# Learning a binding surface one mutation at a time

The target is 2-oxo-4-hydroxy-4-carboxy-5-ureidoimidazoline decarboxylase from Streptomyces.

Target sequence: MARFNALSPEAAQAALMQCCGSRRWAHRVSTHRPYPDLGTLIAAADEASYDLSQADLTEALAAECSEELGHGASYAALLALDAAHAEYERKFGHAFVICLDGHPPEERVAHLLAAIRRRMGHEEDEERSISADELRRVAQARLCDLTHWLTSADGLSGAETGLFAPVG

Starting binder, the first template: SMRRMMRRMFKYFVRRAARDHGLSEEEVEEYMRADGDPAGMARALLRLFDRFPELREQYSDLYPIMMPGFREMAEEEARRR

Every structure here, and every gain, loss or lack of change, is computed rather than measured.

## Aspartate 61 to glycine

What happens when aspartate 61, on the binder's helix 4, becomes glycine? The mutation is expected to hurt binding, so the template stays as it is. Asp61 packs on the target's Leu7 and Ser8 and hydrogen-bonds to Ser8, both backbone and side chain. Glycine has no side chain to replace these contacts, which probably explains the loss.

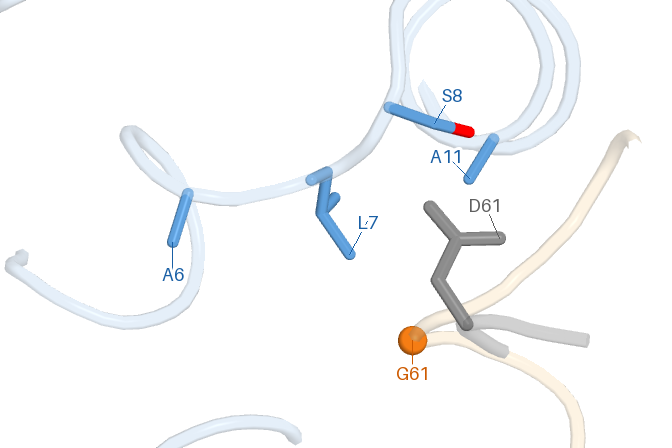
Aspartate 61 to glycine, with the old side chain in gray, the new residue in orange and the target's Ala6, Leu7, Ser8 and Ala11 in blue. Throughout, dashed lines are the polar contacts of just the one model drawn; the text follows the consensus of the predictions, so the two can differ.

## Proline 68 to glutamine

Further along helix 4, how does the binder respond when proline 68 becomes glutamine? The mutant is predicted to be far more stable in complex, and it becomes the new template. Pro68 has no steady contact with the target, whereas Gln68 packs on the target's Leu156. The longer side chain may simply reach farther. Binder residues Asp61 and Leu62 lose their packing on the target's Leu7, so the gain comes with some rearrangement.

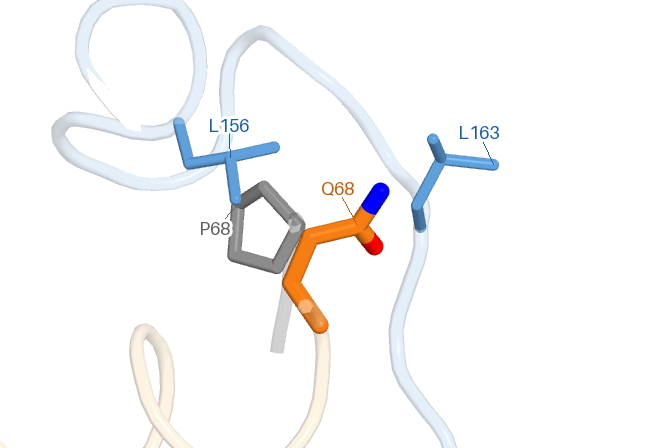
Proline 68 to glutamine, beside the target's Leu156 and Leu163.

## Phenylalanine 13 to histidine

On helix 1 of the binder, can histidine stand in for phenylalanine 13? By the model, this mutant is much less likely to bind, and the template is kept. Both side chains only graze the target's Ala14, and other binder residues even gain contacts, so the contacts don't explain the size of the drop. Histidine's more polar ring may suit this spot less well.

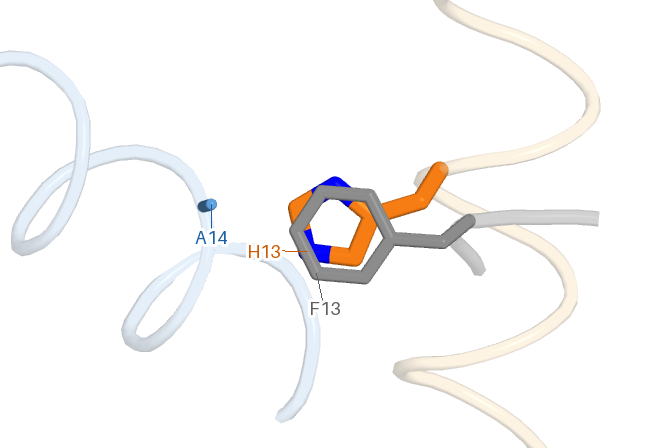
Phenylalanine 13 to histidine, near the target's Ala14.

## Arginine 4 to leucine

Does arginine 4, near the start of helix 1, need its charge? Changing it to leucine is predicted to leave binding about the same, and the mutation is not carried forward. Arg4 lightly touches the target's Glu67, while Leu4 packs on neighboring Glu68. The binder's Arg8 also forms a salt bridge with Glu68 in this mutant, which may offset the charge lost at position 4.

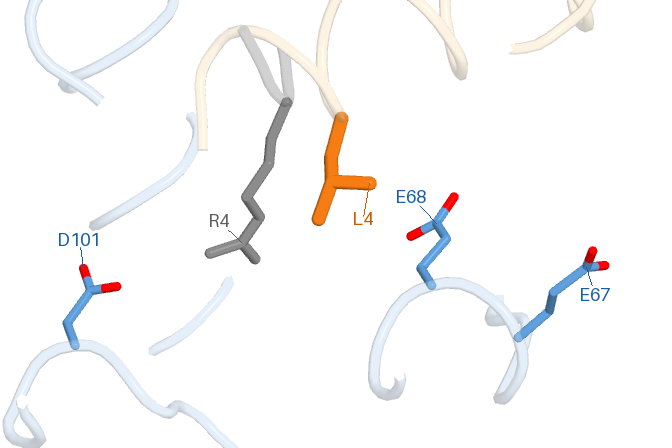
Arginine 4 to leucine, with the target's Glu67, Glu68 and Asp101.

## Tyrosine 12 to leucine

Would leucine do the job of tyrosine 12 on helix 1? The mutation is predicted to destabilize the complex strongly, so the template keeps its tyrosine. Yet both side chains pack on the target's Ala14 and Gln18. The listed contacts therefore don't account for the loss; the missing aromatic ring is one possible reason.

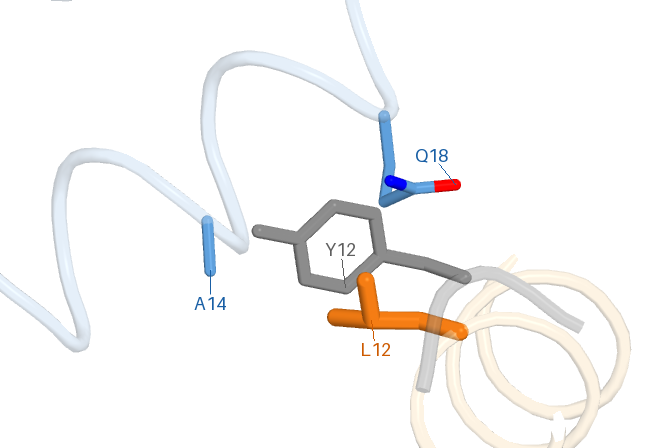
Tyrosine 12 to leucine, against the target's Ala14 and Gln18.

## Methionine 9 to phenylalanine, with methionine 67 to glutamine

What if helix 1 takes phenylalanine at position 9 while helix 4 takes glutamine at position 67? Together, the two mutations are expected to hurt binding badly, and neither is kept. Met9 packs on the target's Ala14, Ala15, Gln18 and Trp149; Phe9 keeps only Ala15 and Gln18. Met67 has no steady contact, and Gln67 merely grazes Thr161 and Phe164. The whole binder also shifts on the target, so the lost contacts may reflect the new placement, and blame can't be assigned to either mutation.

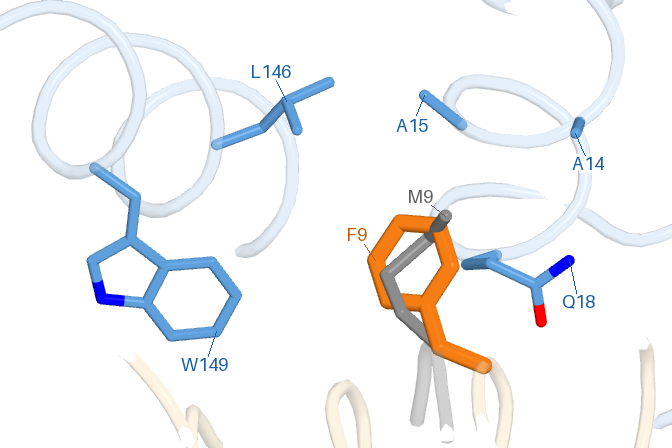
Methionine 9 to phenylalanine in the double mutant, near the target's Ala14, Ala15, Gln18, Leu146 and Trp149.

## Aspartate 61 to glutamine

Position 61 again: can glutamine replace the aspartate? This mutant is less likely to bind, by the model, and the template is unchanged. Gln61 still hydrogen-bonds to the backbone and side chain of the target's Ser8, adds a bond to the backbone of Ala6 and packs on Leu7. Keeping hydrogen bonds is evidently not enough in the model. The loss of aspartate's negative charge may matter, though the contacts don't prove it.

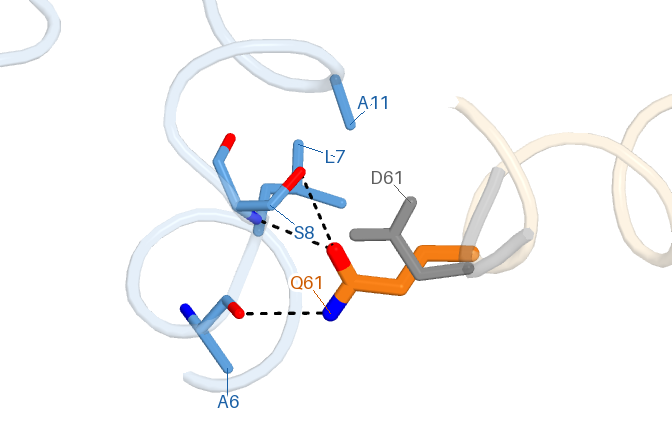
Aspartate 61 to glutamine, with the target's Ala6, Leu7, Ser8 and Ala11.

## Glutamine 58 to lysine, with glycine 69 to threonine

Helix 4 now changes at two places, position 58 to lysine and position 69 to threonine. How does the pair fare? It is predicted to stabilize the complex, and both mutations enter the template. Lys58 packs on the target's Glu10, as Gln58 does, but brings an opposite charge. Gly69 barely meets the target's Trp149, while Thr69 packs on it and hydrogen-bonds to it. Either change could plausibly help, but the pair doesn't show how much each contributes.

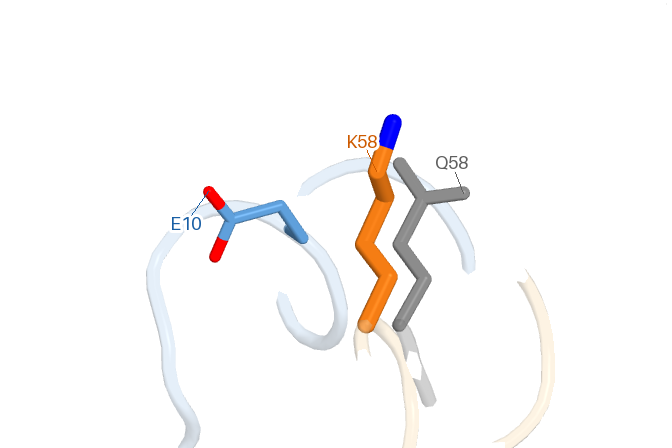
Glutamine 58 to lysine, facing the target's Glu10.

## Proline 64 to glutamate, with glutamine 68 to arginine

Can helix 4 accept glutamate at position 64 and arginine at position 68? The double mutant is expected to bind less well, so the template keeps Pro64 and Gln68. Pro64 loses its packing on the target's Phe164. Gln68 gives up packing on Leu156 and a hydrogen bond to Glu160, and Arg68 sits near the target's Arg3, where like charges may repel. The binder's placement shifts too, and the two effects can't be separated.

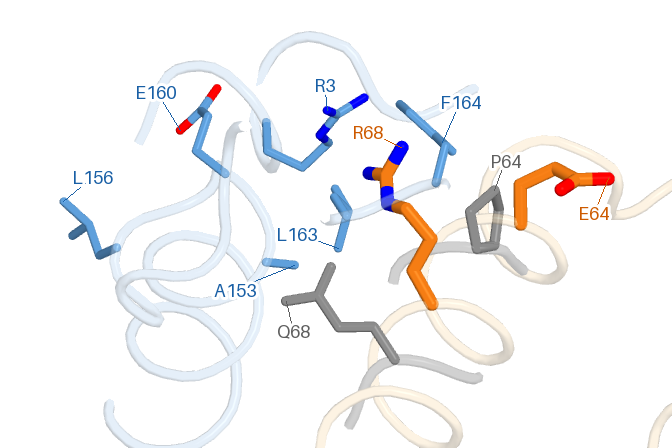
Proline 64 to glutamate and glutamine 68 to arginine, with the target's Arg3, Ala153, Leu156, Glu160, Leu163 and Phe164.

## Arginine 8 to glutamate

What does reversing the charge at position 8 of helix 1 do? Binding is predicted to stay about the same, and the template keeps its arginine. Arg8 packs on the target's Gln18 and hydrogen-bonds to its backbone, but lies close to Arg142, another positive charge. Glu8 only grazes Gln18 and Cys65. Relief from that repulsion may balance the lost contacts.

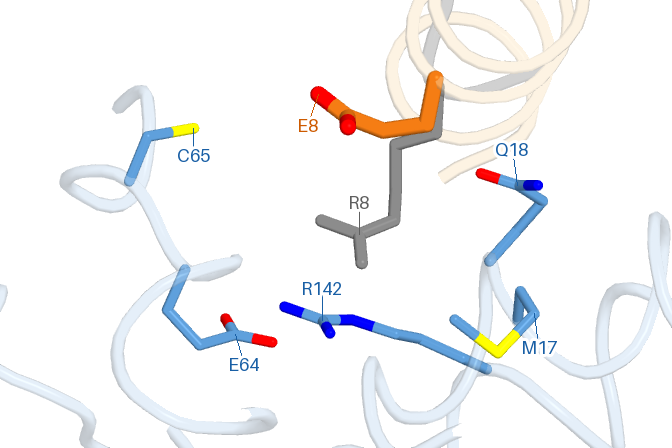
Arginine 8 to glutamate, near the target's Met17, Gln18, Glu64, Cys65 and Arg142.

## Methionine 9 to phenylalanine

How does phenylalanine 9 behave as a single mutation in the current template? It is predicted to improve binding, and it is carried forward. Met9 packs on the target's Ala15 and Gln18; Phe9 keeps both and adds Leu146 and Trp149. A larger aromatic side chain plausibly suits this largely nonpolar surface. The earlier double mutant had a different template as well as Gln67, so the contrast doesn't pin its result on Gln67.

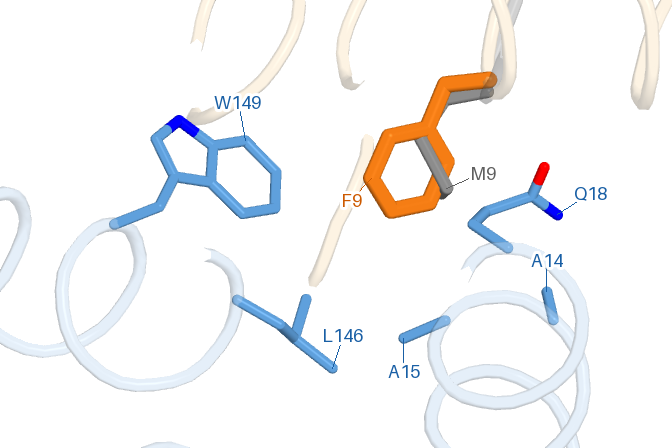
Methionine 9 to phenylalanine as a single mutation, with the target's Ala14, Ala15, Gln18, Leu146 and Trp149.

## Methionine 66 to tryptophan

Is tryptophan a good replacement for methionine 66 on helix 4? The model expects weaker binding, and the template retains methionine. Both side chains pack on the target's Trp149, so the contacts offer no clear explanation. Tryptophan's extra bulk may be harder to accommodate.

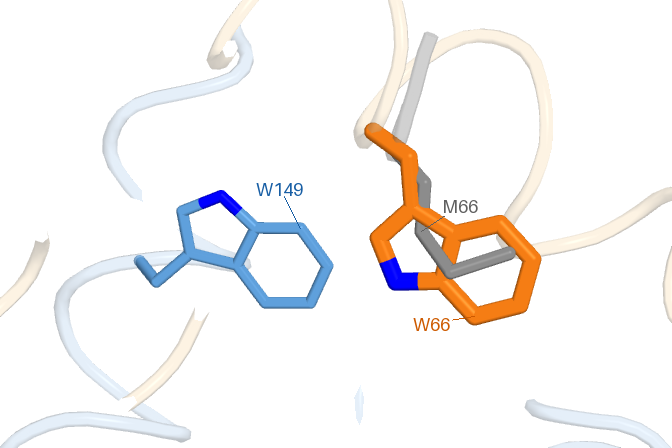
Methionine 66 to tryptophan, beside the target's Trp149.

## Tyrosine 59 to tryptophan, with aspartate 61 to asparagine

What if two neighbors on helix 4 change together, tyrosine 59 to tryptophan and aspartate 61 to asparagine? The complex is predicted to be strongly destabilized, and the template stays put. Trp59 keeps Tyr59's packing on the target's Glu10, Ala11 and Ala14 and adds a hydrogen bond to the backbone of Glu10. Asn61 keeps its packing on Leu7 and its bond to the backbone of Ser8, but loses the one to Ser8's side chain. That loss, along with aspartate's charge, may contribute, but the pair hides each mutation's share.

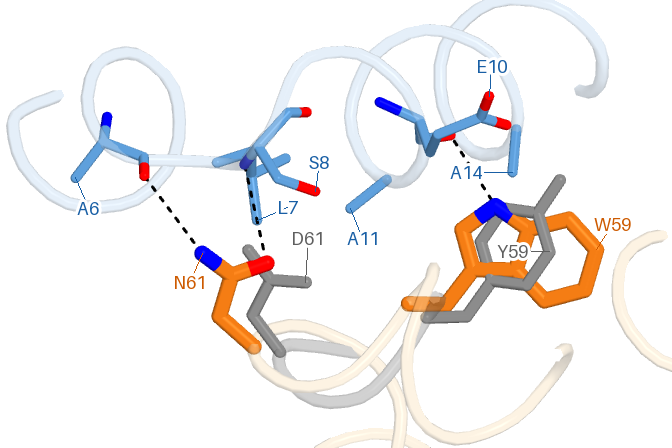
Tyrosine 59 to tryptophan and aspartate 61 to asparagine, with the target's Ala6, Leu7, Ser8, Glu10, Ala11 and Ala14.

## Phenylalanine 9 to histidine, with tyrosine 12 to arginine

Can helix 1 take histidine at position 9 and arginine at position 12? This mutant is far less likely to bind, by the model, and neither mutation is kept. In the template, Phe9 packs on the target's Ala15, Gln18, Leu146 and Trp149, and Tyr12 on Ala14, Met17 and Gln18. The model can't place either new side chain with confidence. Swapping two aromatic residues for more polar ones probably costs nonpolar packing, though the shares remain unknown.

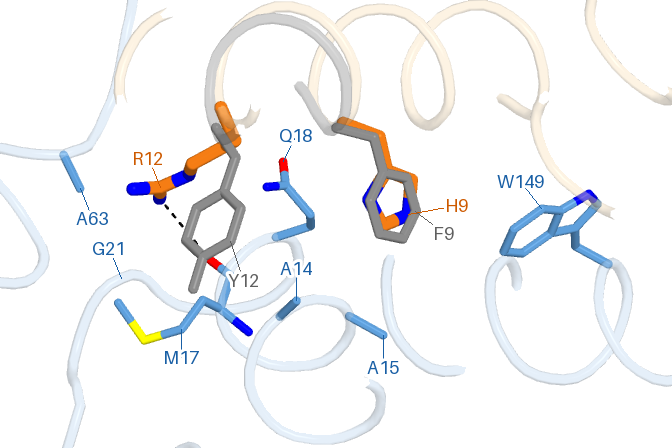
Phenylalanine 9 to histidine and tyrosine 12 to arginine, with the target's Ala14, Ala15, Met17, Gln18, Gly21, Ala63 and Trp149.

## Arginine 4 to asparagine

Back at position 4, what does asparagine do? The predicted binding hardly changes, and the template keeps arginine. Arg4 packs on the target's Glu67 and forms a salt bridge with it; Asn4 instead hydrogen-bonds to the backbone of Glu68. One polar contact may roughly compensate for the other.

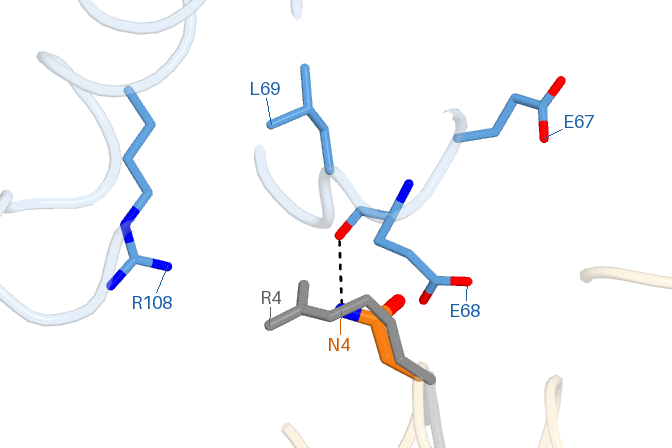
Arginine 4 to asparagine, with the target's Glu67, Glu68, Leu69 and Arg108.

## The best design and what the target wants

The best design carries phenylalanine 9, lysine 58, glutamine 68 and threonine 69, and is predicted to bind far better than the starting binder.

Final binder: SMRRMMRRFFKYFVRRAARDHGLSEEEVEEYMRADGDPAGMARALLRLFDRFPELREKYSDLYPIMMQTFREMAEEEARRR

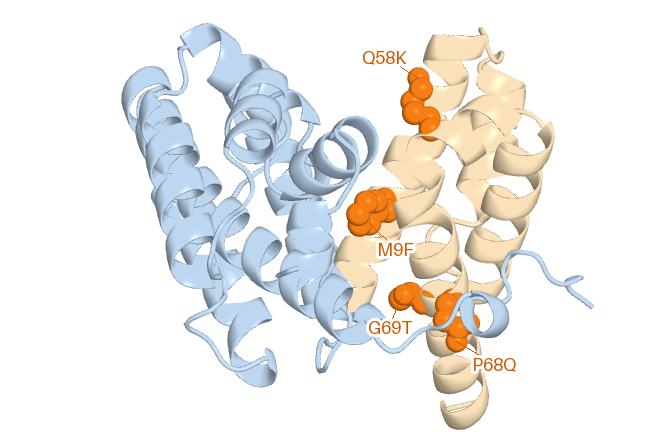
The whole final complex, with the target in pale blue, the binder in pale orange and the side chains that differ from the start as orange spheres.

The predictions favor a nonpolar, aromatic-rich face on helix 1. Phenylalanine at 9 meets the target's Ala15, Gln18, Leu146 and Trp149, tyrosine at 12 covers Ala14, Met17 and Gln18, and phenylalanine at 13 is best left alone. On helix 4, aspartate at 61 suits Ser8: glycine and glutamine both fare worse, and asparagine does too, though only tested beside another change. Glutamine at 68 reaches Leu156, and methionine at 66 is preferred to tryptophan against Trp149. Lysine at 58 and threonine at 69 look favorable as a pair.

Positions 4 and 8 are more forgiving, at least for the replacements tried. Avoid trimming or recharging the aromatic positions, and be wary of placing positive charge near the target's Arg3. Above all, similar contacts don't guarantee a similar prediction.